# Tuning a nanobody against a Flavobacterium DUF1987 protein

The surface this nanobody covers combines the edge of a beta strand with a neighbouring helical face. It offers exposed backbone, a hydrophobic patch, and both acidic and basic side chains. The target is a DUF1987 domain-containing protein from Flavobacterium, and the sequence used may be just one domain of it.

Target sequence: MDRIYQIRKQNNQIGNHAGFTLNCSFKKQETSIKTVDFAIDEYEAQWKEATLEGIAIFYAFYKEHFSGELTITIKNIKWFPVDTRDIIVTYVIIRALCEWFQLDFKPILDQYQFESVLFLNDFSFETKDDIHFFIN

Starting nanobody (VHH, 120 residues): QVQLQESGGGSVQAGGSLRLSCVASGSISNIRMMDWYRQAPGKQRELVAGIMSSDDIYYGDFVKGRFTISRDNAKNTVYLQMDSLKPEDTAVYYCAANTRSGSGKKDFYWGHGTQVTVSS

A model of the two together, with the target as the first chain:
Amino acid sequence: MDRIYQIRKQNNQIGNHAGFTLNCSFKKQETSIKTVDFAIDEYEAQWKEATLEGIAIFYAFYKEHFSGELTITIKNIKWFPVDTRDIIVTYVIIRALCEWFQLDFKPILDQYQFESVLFLNDFSFETKDDIHFFIN
Amino acid sequence: QVQLQESGGGSVQAGGSLRLSCVASGSISNIRMMDWYRQAPGKQRELVAGIMSSDDIYYGDFVKGRFTISRDNAKNTVYLQMDSLKPEDTAVYYCAANTRSGSGKKDFYWGHGTQVTVSS
């Protein structure tokens, strides 16, 4: 079942917006393998590198605790022309994967310099069947 | 500053195979990702496969193991091996490169495309 993870928050005239529609599966086995599939359009593809960077960060942590085949399918990337930046995209995908797998994101984020967006740690995702924007 | 030259397109019957090649030249040290996209008539251009400078590989979700991307760094060439071809794979296939300069500037380059036609 696809899930939608979105953060949309302004901090002192700086917008921070990004979201993902994604699905994950995990098949336990001795050898760890990561597979990333995209079902995104040409415009969403501009965020592909930042997304993959976040997945790599997440996976470096994930594979220390779980052995098996992890498949991540990105079906949509929500973005806004002014308010979406590479660091936001990377931050949001890490948190989204942590939310999917019910993992604490703070140990993962402490290994990386997300200083300009750490205030987002205080805000929850909107993770429902329905599409909702979290507006504050 | 980056030039991309595709080759290997053509016509094949369903179930057949083709291998596409894309040679990169010019200011290639800044390339972060090389991708294959495709566009069928009346459809949006869609990602087929890609490879990062770190060797991380990703695919379009429709590929389902039928295509394999690979790279020969000595030749600055990326390959797309396409097996088990279906008529719905008929499209123009484009090579693309994403670059990032030392100043952080991002640029995106397209090849001219190569036609793949799969007949039933």

Every structure and every effect on binding described here is a computed prediction, not a measurement. Residues are numbered sequentially along each chain, without an antibody numbering scheme.

In the starting model, the nanobody's CDR2 runs alongside the target's strand at Val36 and Phe38. CDR1 meets the helix carrying the target's Lys48 and Glu49, and CDR3 reaches the target's Glu49 and Asp86. Each round is compared with the parent sequence, meaning the best design up to that point.

## Round 1: Met33Ile

The nanobody's Met33, in CDR1, rests against the target's Lys48 and Glu49. Replacing it with isoleucine is expected to hurt binding, so the parent sequence stays.

Ile33 still touches Glu49 but no longer reaches Lys48. Those charged residues have nonpolar stems that a long, flexible methionine can lie across. Isoleucine is shorter and branches close to the backbone, which probably keeps it from spanning both.

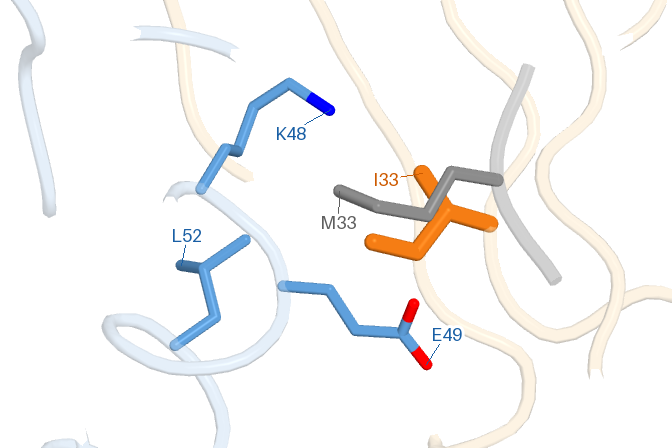
Met33Ile beside the target's Lys48, Glu49 and Leu52, with the old side chain in gray, the new one in orange and target residues in blue. These views use one predicted model apiece and draw its polar contacts as dashes; the description keeps to bonds found in a majority of the models.

## Round 2: Asp35Glu

Asp35, also in CDR1, forms a salt bridge with the target's Lys48, and glutamate offers the same charge on a longer arm. The substitution is expected to hurt a great deal and is dropped.

Glu35 still makes the salt bridge, so the contacts do not account for the loss. One possibility is that the extra methylene fits poorly in the space available.

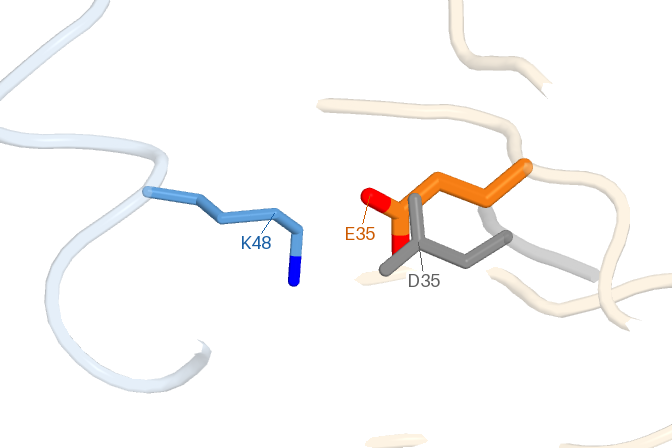
Asp35Glu shown with the target's Lys48.

## Round 3: Ser101Asp

Ser101 sits in CDR3 and has no consistent contact with the target. An aspartate here is expected to help, and the variant becomes the parent sequence.

Asp101 makes no lasting contact either. Any benefit is presumably indirect, perhaps through the shape or charge balance of a loop that also carries Arg100, Lys105 and Lys106.

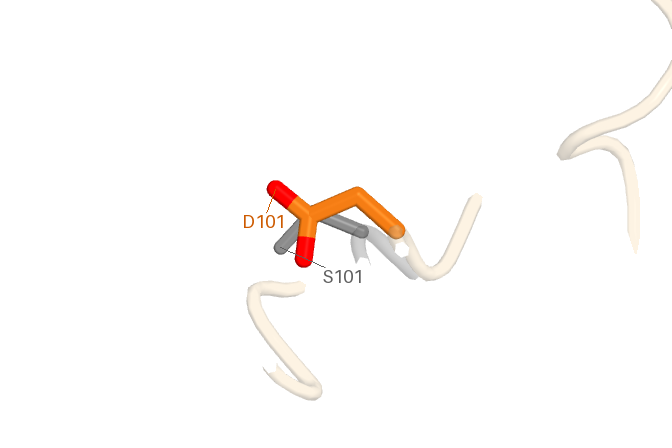
Ser101Asp, with no target residue near enough to draw.

## Round 4: Arg32His

Arg32 in CDR1 pairs with the target's Glu49 through a salt bridge. Histidine in its place is expected to hurt binding, and the arginine is kept.

His32 lies against Glu49 and hydrogen-bonds to it, but the salt bridge is gone. Histidine is shorter and mostly uncharged at neutral pH, which likely makes it a weaker partner for the carboxylate.

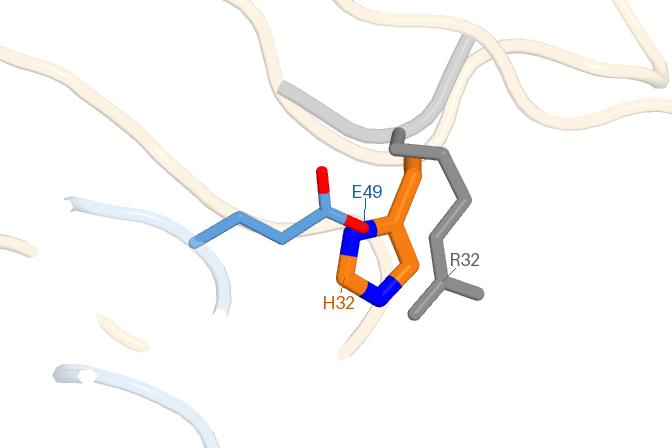
Arg32His next to the target's Glu49.

## Round 5: Asn98Met

Asn98 in CDR3 only grazes the target's Lys48. On this parent sequence, methionine is expected to hurt considerably, so it is not carried forward.

Met98 just brushes the target's Glu49. Elsewhere, the nanobody's Tyr37 gains a hydrogen bond to Lys48, its Lys106 gains one to the backbone of the target's Gln46, and its Phe108 settles against that glutamine. These additions do not explain the setback, though they suggest that the surrounding residues rearrange. More contacts need not mean a better design.

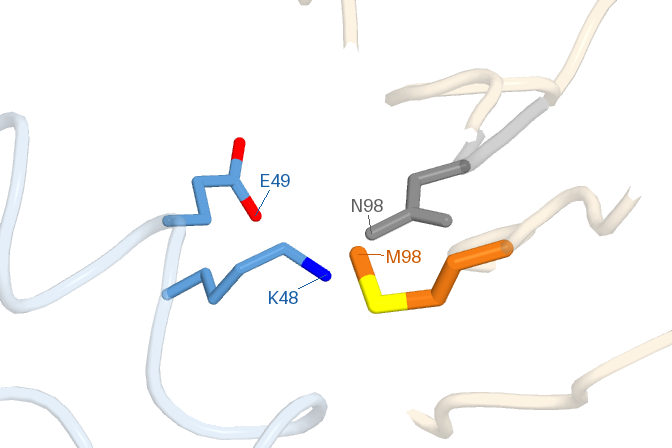
Asn98Met with the target's Lys48 and Glu49.

## Round 6: Tyr59Leu

Tyr59 in CDR2 hydrogen-bonds backbone to backbone with the target's Val36 and Phe38. Changing it to leucine is expected to hurt badly, and the parent sequence stands.

Leu59 retains those bonds, but the nanobody's nearby Asp61 loses its own backbone bond to Phe38. Leucine's branched, nonplanar shape may disturb the local fold enough to fray that end of the strand pairing.

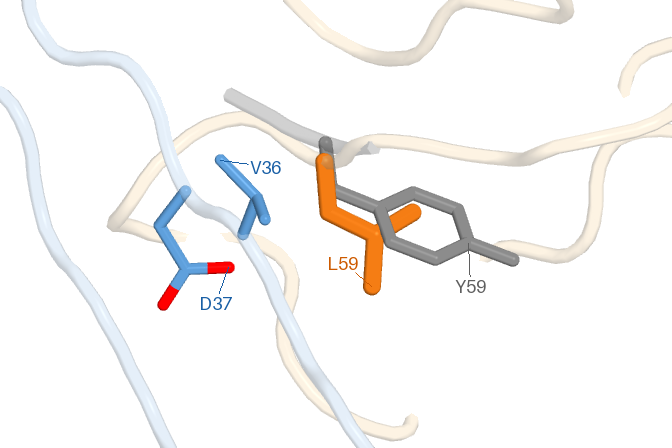
Tyr59Leu alongside the target's Val36 and Asp37.

## Round 7: Asp56Asn

Asp56 in CDR2 makes a salt bridge with Lys34 on the target's strand. Asparagine, nearly the same shape but neutral, is expected to hurt severely and is discarded.

The variant cannot be placed on the target with confidence, so no new contacts can be described. With size almost unchanged, the missing negative charge is the likeliest cause.

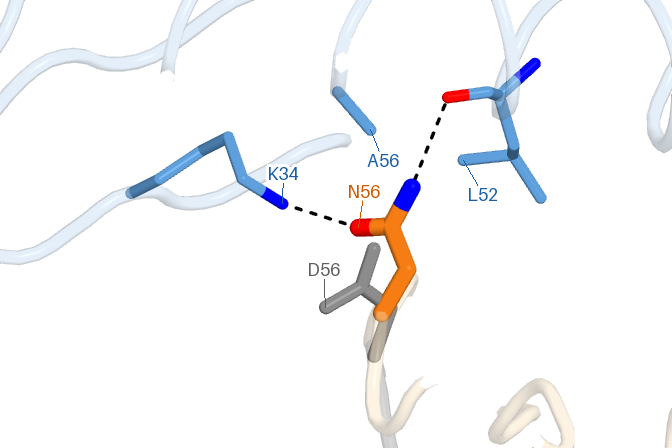
Asp56Asn with the target's Lys34, Leu52 and Ala56.

## Round 8: Met52Ser

Met52 in CDR2 leans on Leu52 of the target's helix. Trimming it to serine is expected to hurt, so the methionine remains.

Ser52 has no dependable contact with the target. The nanobody's Met33 now touches Leu52, but apparently cannot make up the difference. A small polar side chain is probably a poor cover for this hydrophobic spot.

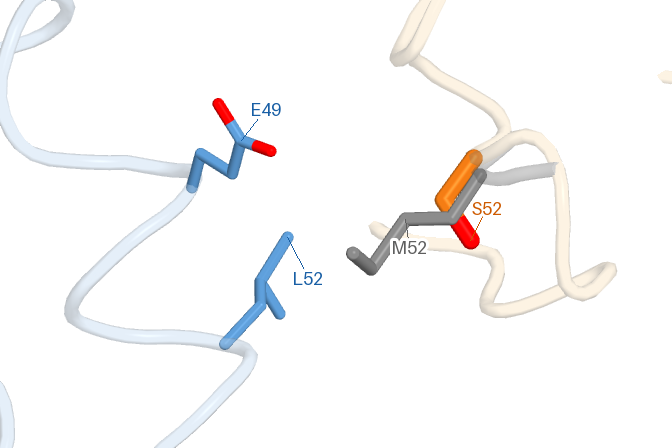
Met52Ser near the target's Glu49 and Leu52.

## Round 9: Asp107Ser and Phe108Asn

Neither Asp107 nor Phe108, late in CDR3, holds a regular contact with the target in the parent sequence. Together, the substitutions are expected to help, and both are carried forward with Ser101Asp.

Ser107 and Asn108 also stay out of sustained contact, so the interface offers no explanation. Removing a charge and a bulky ring may change how the loop sits, but neither substitution can be credited alone.

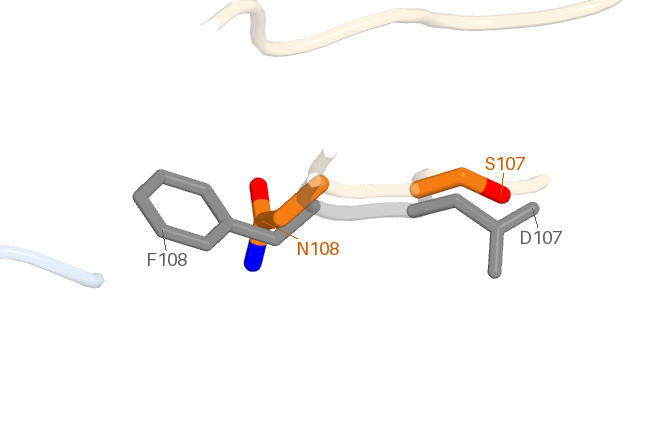
Asp107Ser and Phe108Asn, with no target residue within drawing range.

## Round 10: Tyr58Trp

Tyr58 in CDR2 nestles among the target's Val36, Phe38, Lys48 and Leu52, linking strand and helix. Tryptophan is expected to hurt substantially, leaving the parent sequence unchanged.

No reliable binding arrangement emerges for this variant. The site may be closely matched to tyrosine's shape, with little room for a larger double ring.

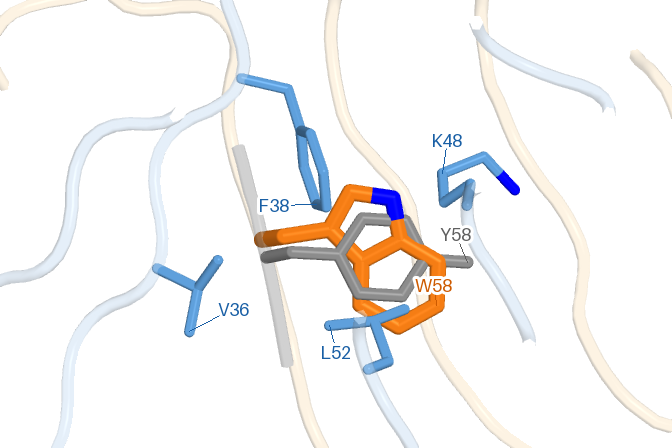
Tyr58Trp among the target's Val36, Phe38, Lys48 and Leu52.

## Round 11: Asn98Met

The substitution from round 5 returns, now alongside Ser107 and Asn108, with the nanobody's Asn98 again only skimming the target's Lys48. This time it is expected to help, and it joins the parent sequence.

Met98 now sits properly against the target's Glu49. The nanobody's Arg100 also comes to rest on Glu49, and its Lys106 hydrogen-bonds to the target's Gln46 backbone. The two backgrounds differ only at positions 107 and 108, so that pair plausibly lets CDR3 accommodate the methionine. A substitution's value can depend on the rest of its loop.

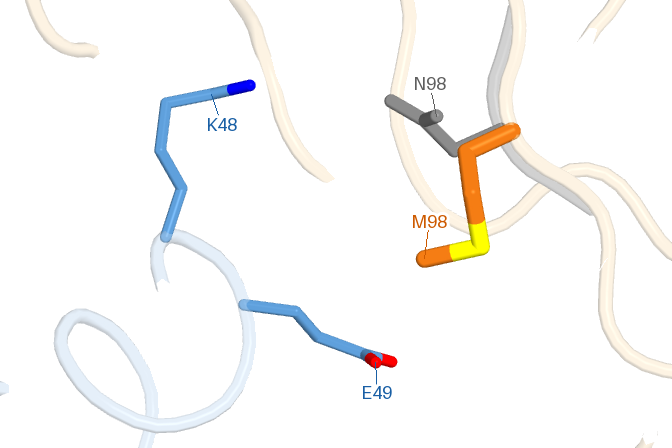
Asn98Met in the loop carrying Ser107 and Asn108, drawn with the target's Lys48 and Glu49.

## Round 12: Asp35Leu

Here the nanobody's Asp35, the salt-bridge partner of the target's Lys48, becomes leucine. This is expected to make little difference, and the aspartate is retained.

The nanobody does shift on the target, however. Leu35 touches the target's Glu49, and the nanobody's Tyr37 hydrogen-bonds to that glutamate. Its Arg32 switches its salt bridge from Glu49 to the target's Glu53, its Met33 leaves Lys48 and picks up Glu53, and its Leu47 loses the target's Phe38.

The new contacts seem to offset the lost ones. Taken with round 2, this suggests that a negative charge at position 35 is neither sufficient nor essential, although aspartate may help set the original placement.

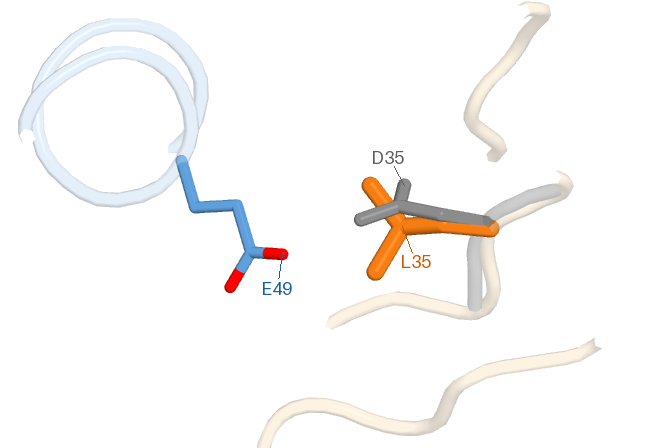
Asp35Leu with the target's Glu49, the earlier nanobody laid onto the variant's pose.

## Round 13: Tyr59Met

The nanobody's Tyr59, whose backbone pairs with the target's Val36 and Phe38, becomes methionine. Binding is expected to stay about level, so the parent sequence is kept.

Met59 preserves the pairing, the nanobody's Asp61 keeps its backbone bond, and its Arg32 adds a salt bridge to the target's Glu53. An aromatic ring thus appears dispensable here. Flexible methionine may fit where leucine does not, though the two are tested on different parent sequences.

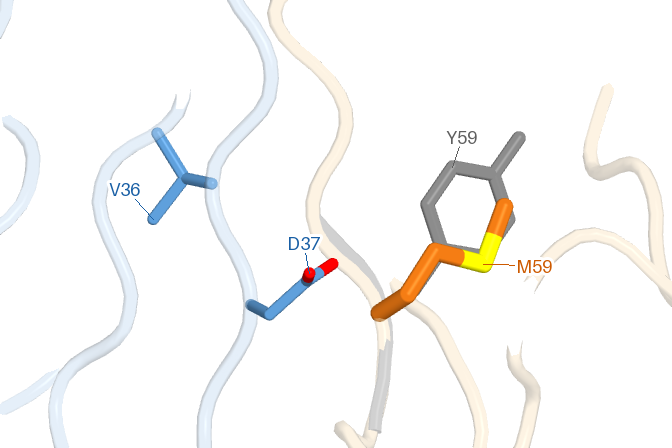
Tyr59Met beside the target's Val36 and Asp37.

## Round 14: Arg32Thr and Met33Val

In CDR1, Arg32 forms its salt bridge with the target's Glu49, while Met33 spans the target's Lys48 and Glu49. The double substitution is expected to hurt greatly and is set aside.

Thr32 manages only a hydrogen bond to Glu49, and Val33 touches Glu49 without reaching Lys48. These losses echo rounds 1 and 4, so both may contribute, but their shares cannot be separated.

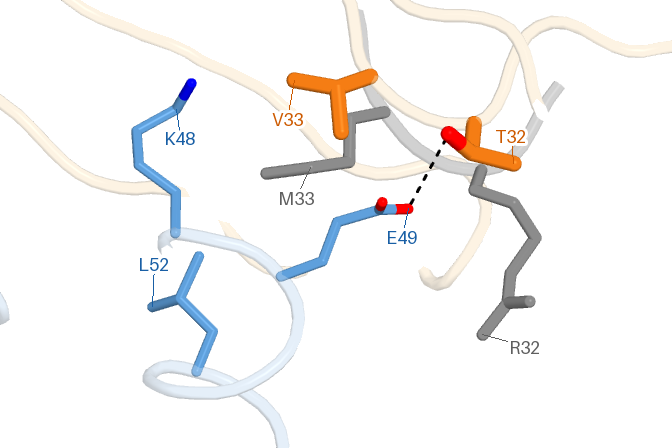
Arg32Thr and Met33Val with the target's Lys48, Glu49 and Leu52.

## Round 15: Tyr58Leu

The nanobody's Tyr58, set among the target's Val36, Phe38, Lys48 and Leu52, is replaced by leucine. The change is expected to hurt heavily, and tyrosine stays.

As with tryptophan, the model finds no trustworthy placement. Since both a larger and a smaller hydrophobic residue fare badly, the site probably depends on tyrosine's particular size and flat ring, and possibly its hydroxyl.

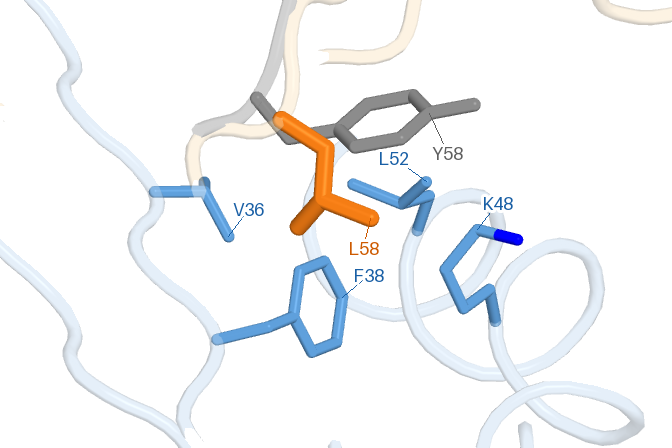
Tyr58Leu laid onto the earlier design's pose, with the target's Val36, Phe38, Lys48 and Leu52.

## The resulting design and what the target wants

The best design is the one from round 11, carrying Asn98Met, Ser101Asp, Asp107Ser and Phe108Asn, all in CDR3. It is predicted to bind far better than the starting nanobody, and its interface is modelled with confidence.

Final sequence: QVQLQESGGGSVQAGGSLRLSCVASGSISNIRMMDWYRQAPGKQRELVAGIMSSDDIYYGDFVKGRFTISRDNAKNTVYLQMDSLKPEDTAVYYCAAMTRDGSGKKSNYWGHGTQVTVSS

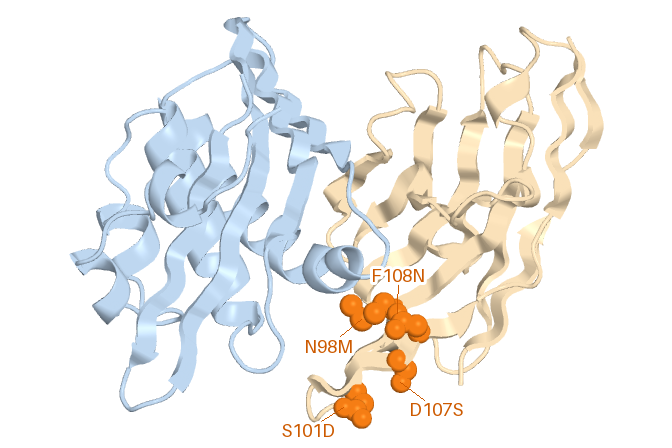
The whole final complex, with the target in pale blue, the nanobody in pale orange and the side chains that differ from the start as orange spheres.

Along the target's strand, the predictions favor aspartate at nanobody position 56 facing Lys34, and backbone pairing from positions 59 and 61 to Val36 and Phe38. Tyrosine or methionine suits position 59. Between strand and helix they favor tyrosine at 58, with a substantial hydrophobic side chain at 52 covering the target's Leu52.

On the helix, they favor arginine at nanobody position 32 for the target's Glu49, and a long, flexible methionine at 33 across Lys48 and Glu49. Aspartate at 35 pairs with Lys48, though leucine does about as well in a shifted pose. In the final model, the nanobody's framework residues Tyr37 and Leu47 also meet Lys48, its Arg100 bridges the target's Glu49 and Asp86, and its Lys106 bonds to the target's Gln46 backbone.

CDR3 is where the predicted gains lie, with aspartate at 101 favored and methionine at 98 favored only alongside Ser107 and Asn108. The predictions argue against shortening the side chains at nanobody positions 32, 33 and 52, lengthening the acid at 35, neutralizing 56, placing leucine at 59, or trading Tyr58 for a larger or smaller hydrophobic residue.